# Designing a minibinder against a bacterial acylphosphatase

The target is a bacterial acylphosphatase, a small enzyme that hydrolyzes acyl phosphates. Its binding site combines a helical surface with neighboring loops and a short stretch of strand.

Target sequence: MPCLHCIVEGRVQGVGFRYFAENQALALGLSGWVRNLRDGSVETEAEGPREALEQYLAALRRGPAFARVSALRETWSEAEGRLQGFRVERTL

The starting binder, 67 residues long: MDFLKELEKVAETEPEVREILEKLKKFQKELGVPEGQDLDAVGFGNPEFHRLMRRLNKLLEEWRARQ

Backbone model:
Amino acid sequence: MPCLHCIVEGRVQGVGFRYFAENQALALGLSGWVRNLRDGSVETEAEGPREALEQYLAALRRGPAFARVSALRETWSEAEGRLQGFRVERTL
Amino acid sequence: MDFLKELEKVAETEPEVREILEKLKKFQKELGVPEGQDLDAVGFGNPEFHRLMRRLNKLLEEWRARQ
């Protein structure tokens, strides 16, 4: 089962991005998490079927209504099955 | 960026967004968050704030699809 890790850059904090990502992930049946980083980016990790993860990735590239995604770095790996449910995490 | 200020513009034509916006303003006042400060950072962990933000994002996506 694949795992997707993303760093999303741009005007992506303070625009509801974490809650947008949660809504997308839950609709796709993905497990994982999303958080804000101190450098202004958003970080997320998700596990699930490849097709669902690709839809999640497409949603992240688009972003919520008031976001402006300038860059997205994706890394694919094999899931270890440790993630249960999807969480919005505290800003670090 | 003033997220609530952007929402005011959408709320002019979207009654459900107006409802959420007014609840977020009450939440902001109850938490003592100054206007313009990042409510998202302060409201984190509050279950009601979480529900409002999730519903708001759903409404905004539907609104954006109609534009």

All structures and binding outcomes here are computed predictions, not measurements. Each design makes replacements in the template, the best binder so far, and is compared with it.

## The first helix and the target's loops

The first design combines Phe3Glu, Leu60Gln and Glu61Arg, and scores far below the starting template. In that template, Phe3 on the binder's first helix and Leu60 on its fourth both lie against target Phe66, while Glu61 forms a salt bridge with target Arg62. The replacements make a nonpolar patch polar and reverse a charge. Either could hurt, but the model finds no reliable pose to examine.

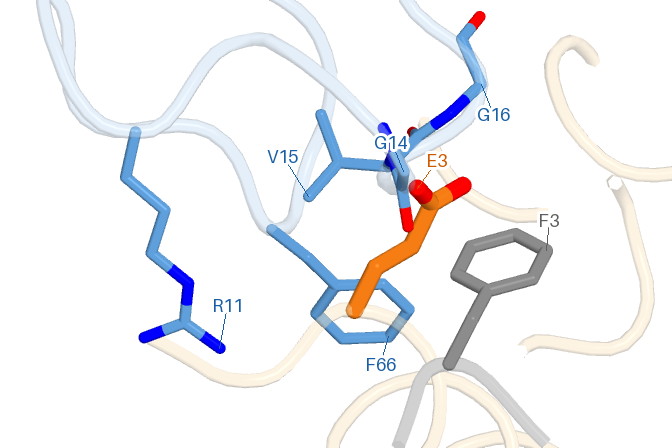
Phe3Glu, overlaid on the template's pose near target Val15 and Phe66, with the old side chain gray, the new one orange and target residues blue. Throughout, dashed lines are the polar contacts of just the one model drawn; a bond that most other predictions lack is treated as absent in the text.

Phe3Arg, Phe49Tyr and Arg54Tyr together also give a much poorer predicted binder. The template's Phe3 covers target Val15 and Phe66, its Phe49 touches target Tyr19, and its Arg54 bonds to target Glu22 and Asn23. Again the pose is uncertain, and no single replacement can be blamed.

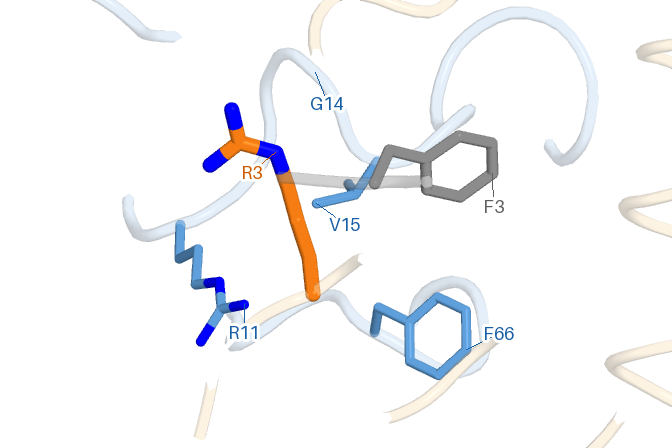
Phe3Arg, overlaid on the template's pose near target Gly14, Val15 and Phe66.

Phe3Tyr alone is predicted to strengthen binding and becomes the template. The ring still covers target Val15 and Phe66 and now reaches Gly14. Binder Asp40, on the third helix, also settles against target Gly14 and Gly16, trading a hydrogen bond to Tyr19 for one to the Gly16 backbone. A closer fit along this loop may explain the gain.

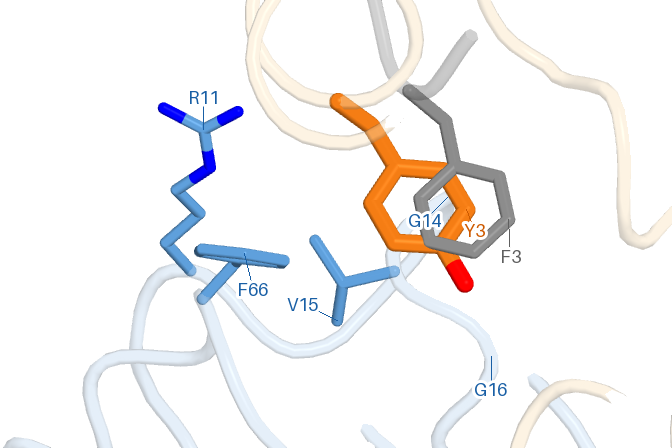
Phe3Tyr beside target Gly14, Val15 and Phe66.

With Tyr3Val, computed binding goes down sharply. Valine only grazes the target residues that tyrosine covered, and binder Leu7 replaces Val10 against target Phe66. Being nonpolar is evidently not enough here: the side chain probably needs the reach of a ring.

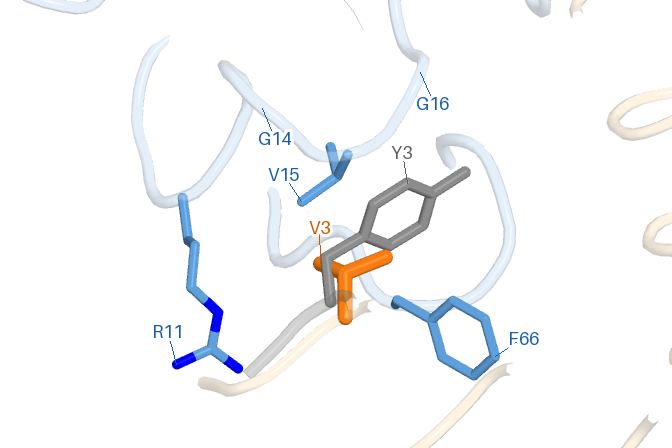
Tyr3Val beside target Gly14, Val15 and Phe66.

## The third and fourth helices

Arg64Leu ranks lower than the template. Arginine, on the binder's fourth helix, lies along target Arg62, Pro64 and Ala65 and donates a hydrogen bond to the Gly63 backbone. Leucine touches only Ala65. The lost packing and bond seem to outweigh any relief from separating two positive charges.

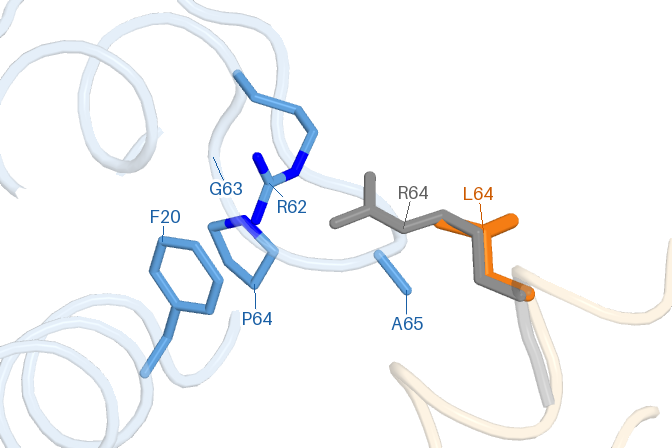
Arg64Leu beside the target loop from Arg62 to Ala65.

The combination of Tyr3Trp, Glu6Asp and Asp40Phe is predicted to weaken binding greatly. Binder Trp3 and Asp6 both keep contact with target Phe66, and Trp3 bonds to the Val15 backbone. Phe40 still touches target Gly14, Gly16 and Tyr19 but lacks the hydrogen bonds that Asp40 made. Covering backbone amides without a partner is costly, making Phe40 a plausible cause, though it is not tested alone.

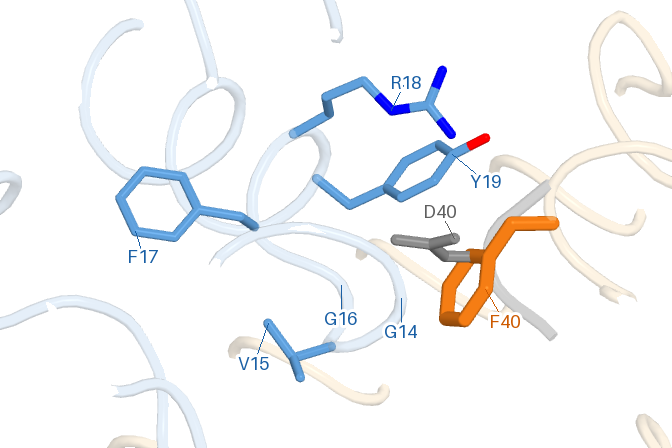
Asp40Phe beside target Gly14, Gly16, Arg18 and Tyr19.

Arg54Thr scores below the template. From the binder's fourth helix, arginine makes a salt bridge with target Glu22 and hydrogen bonds with Asn23. Threonine, probably too short to bridge them, retains only the backbone hydrogen bond to Asn23. Binder Asp40 also loses its bond to target Gly16.

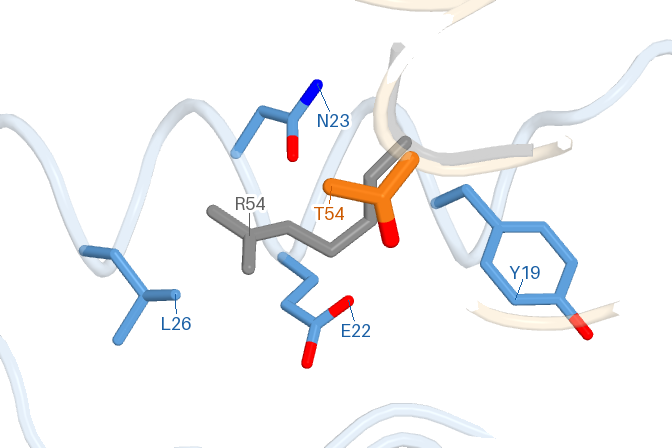
Arg54Thr facing target Glu22 and Asn23.

Tyr3Phe, Asn57Phe and Glu61Asp together leave computed binding about level, so the template stays. Binder Phe3 gives up target Gly14. Position 57, on the fourth helix, moves from target Tyr19, Phe20 and Asn23 to Val15, Gly16 and Pro64. Binder Asp61 bonds to target Gln24 in place of contacts with Phe20, Arg62 and Ala65. Gains and losses may be cancelling.

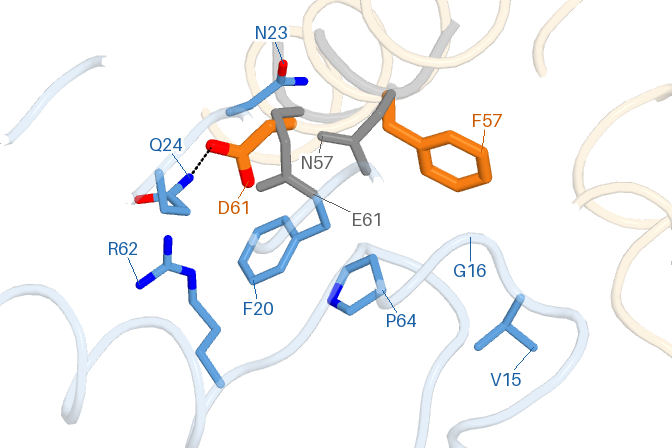
Asn57Phe and Glu61Asp among target Val15, Phe20, Gln24, Arg62 and Pro64.

Glu61Trp is a poorer predicted binder. The indole rests on target Phe20, Gln24 and Arg62, but cannot reproduce glutamate's salt bridge to Arg62 and loses the bond to the Ala65 backbone. Since the preceding design held level without those bonds, bulk may also matter: neighboring binder Arg64 loses contact with target Pro64.

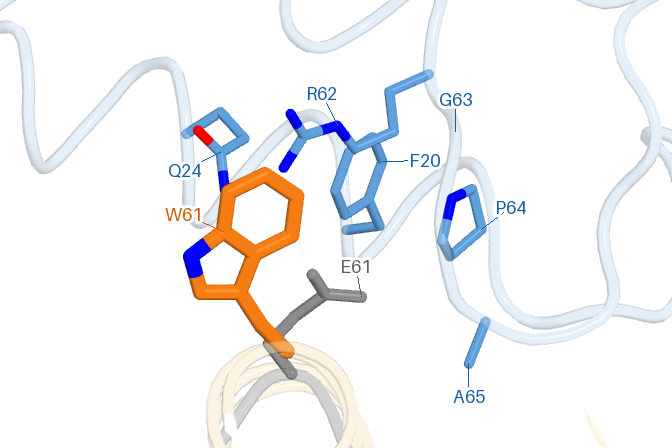
Glu61Trp beside target Phe20, Gln24 and Arg62.

Computed binding also goes down with Arg54Gln. Glutamine hydrogen-bonds to target Glu22, but the salt bridge is gone and its side chain now merely touches Asn23. Binder Asp40 also slips from target Gly14 and Gly16. As with threonine, the cost may combine weaker local bonding with a shift elsewhere.

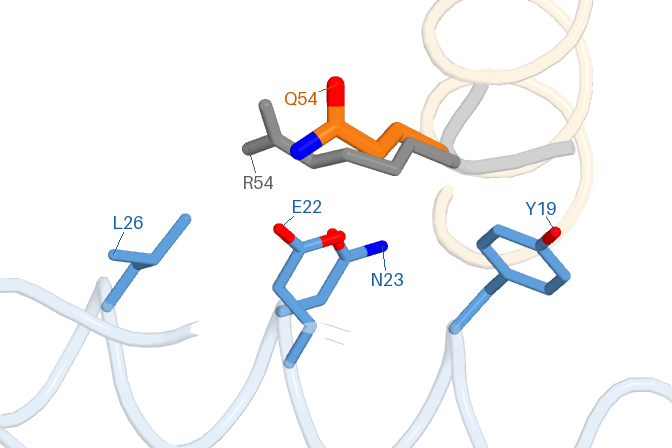
Arg54Gln facing target Glu22 and Asn23.

A design carrying Asp38Asn, Leu60Glu and Arg64Glu ranks far lower, and has no dependable pose. In the template, loop residue Asp38 only brushes target Gly14, and Leu60 lightly touches target Ala65 and Phe66. Glutamate at binder position 64 might seem a natural partner for target Arg62, but it cannot donate arginine's bond to Gly63. The separate effects remain unresolved.

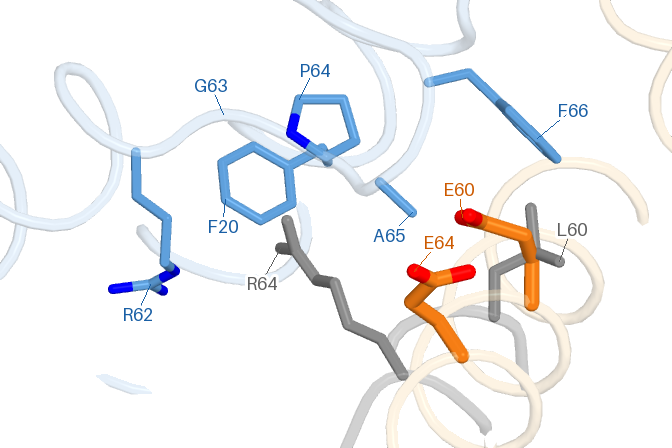
Leu60Glu and Arg64Glu, overlaid on the template's pose beside target Arg62 to Phe66.

Asn57Met is a better predicted binder and becomes the template, carrying Tyr3 with it. Methionine gives up asparagine's hydrogen bond to target Asn23, keeps contact with Tyr19 and Phe20, and extends to Gly16. A flexible, nonpolar side chain probably suits this aromatic surface better than an amide. Binder Tyr3 meanwhile exchanges its contact with target Gly14 for a bond to the Val15 backbone.

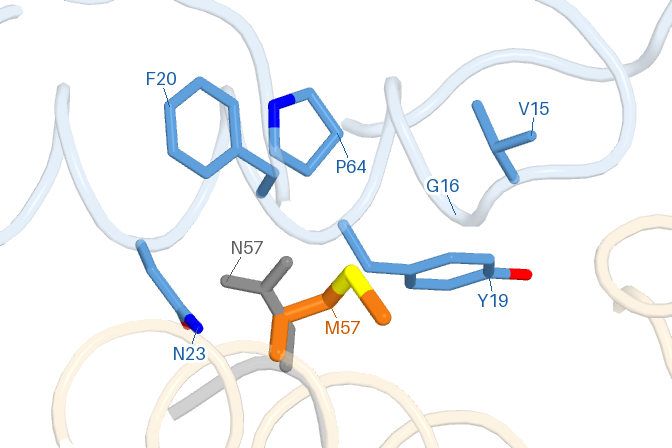
Asn57Met beside target Gly16, Tyr19, Phe20 and Asn23.

## Around the target's glycine-rich loop and adjoining helix

Asp40Glu scores about the same as the template and is not kept. The longer side chain retains the bond to the target's Gly16 backbone, adds one to Val15 and forms a salt bridge with Arg18, but loses packing on Gly16 and Tyr19. Either acid appears to suit this phosphate-binding loop.

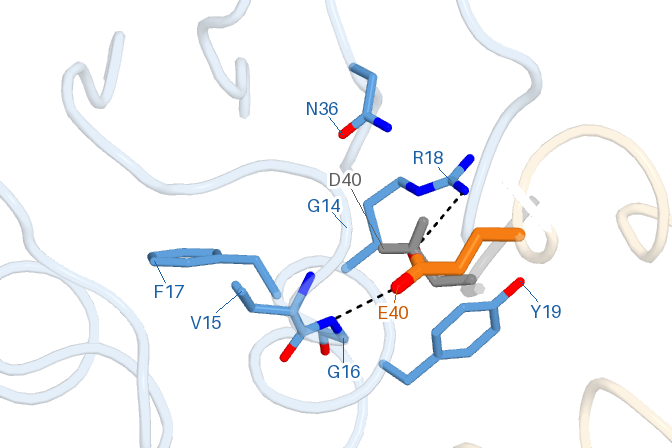
Asp40Glu beside target Val15, Gly16 and Arg18.

Asp38Thr makes little difference to predicted binding and is set aside. Aspartate only skims target Gly14, and threonine has no lasting target contact, consistent with a peripheral position. Binder Asp40 loses some contacts but keeps its hydrogen bond to target Gly16.

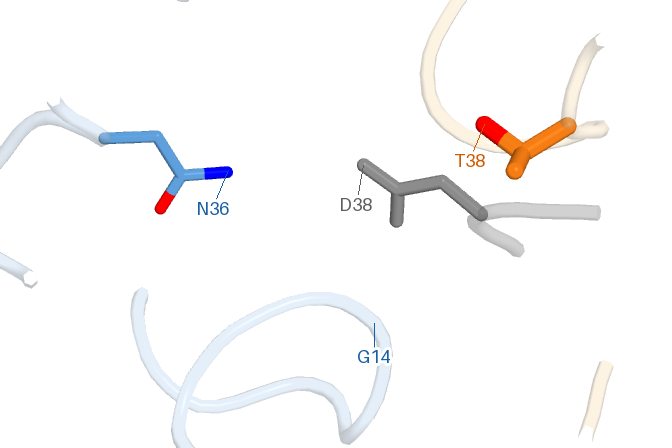
Asp38Thr near target Gly14 and Asn36.

Arg54Asn ranks level with the template, which is retained. Asparagine loses the salt bridge and the packing on target Tyr19 and Glu22, yet its side chain hydrogen-bonds to both Glu22 and Asn23, as neither threonine nor glutamine did. Engaging both may matter more than charge, although those replacements were tested before Met57 arrived.

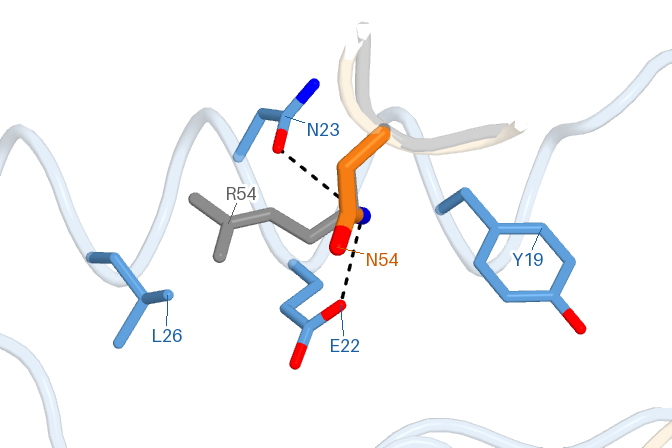
Arg54Asn facing target Tyr19, Glu22 and Asn23.

With Tyr3Phe, Asp40Glu and Gly43Leu together, computed binding goes up, and all three enter the template. Binder Phe3 loses the hydrogen bond to target Val15 but still covers Val15 and Phe66. Binder Glu40 bonds to the target's Val15 and Gly16 backbone and pairs with Arg18, while binder Phe49 and Leu60 gain contact with target Tyr19 and Phe66, respectively.

Position 43 has no persistent target contact before or after, though leucine might steady the binder's third helix better than glycine. Asp40Glu alone was neutral, and the gain cannot be assigned to one replacement.

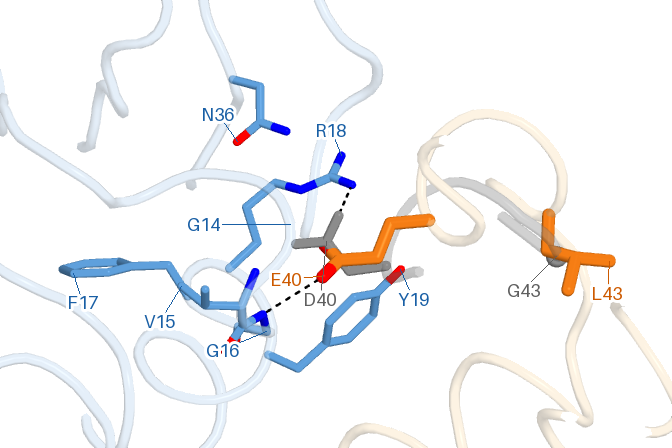
Asp40Glu and Gly43Leu near the target stretch from Gly14 to Tyr19.

Lys58Gly leaves predicted binding essentially unchanged and is not adopted. Both residues make only glancing contact with target Asn23 from the binder's fourth helix, so the lysine side chain probably contributes little to the interface.

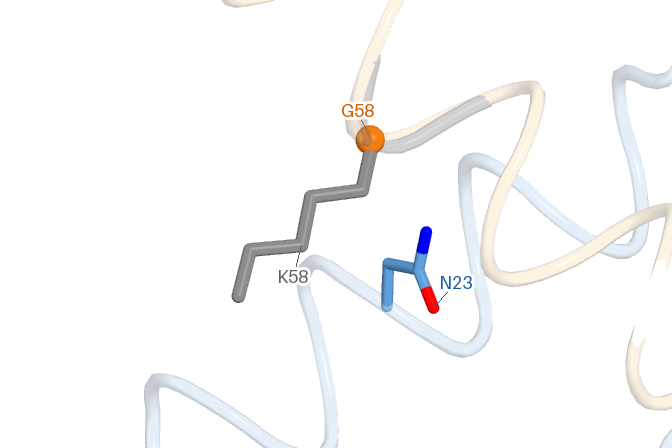
Lys58Gly near target Asn23.

## The interface as a whole

The best design is the template made by Tyr3Phe, Asp40Glu and Gly43Leu. It scores far above the starting binder, and its interface is modelled with confidence. Since position 3 has returned to phenylalanine, the net replacements are Asp40Glu, Gly43Leu and Asn57Met.

Its sequence: MDFLKELEKVAETEPEVREILEKLKKFQKELGVPEGQDLEAVLFGNPEFHRLMRRLMKLLEEWRARQ

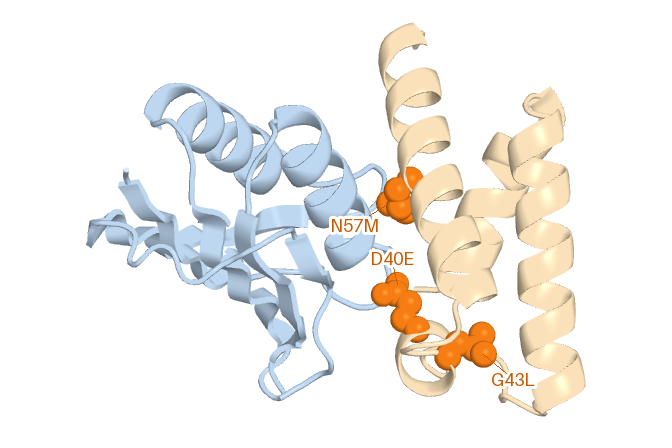
The final complex, with the target pale blue, the binder pale orange and side chains that differ from the start as orange spheres.

The predictions favor a binder that covers the target's exposed nonpolar residues. Against target Val15 and Phe66, binder position 3 does best with phenylalanine or tyrosine, while binder Glu6, Val10, Leu60 and Trp63 also surround Phe66. Against target Gly16, Tyr19 and Phe20, methionine is preferred to asparagine at binder position 57. Binder Phe49, His50 and Met53 add cover for target Tyr19, and binder Phe44 lies along target Val88 to Arg90, though none of these four is tested alone.

Around this packing, the predictions favor well-placed polar groups: an acid at binder position 40 for the target's Gly16 backbone and Arg18, arginine or asparagine at 54 to engage both target Glu22 and Asn23, and arginine at 64 for the target's Gly63 backbone. Binder positions 38 and 58 tolerate the single replacements tried.

The predictions disfavor valine at binder position 3, threonine or glutamine at 54, tryptophan at 61 and leucine at 64. They also caution against charge at 3, polar residues at 60 and an aromatic ring at 40, although that evidence comes only from combined replacements.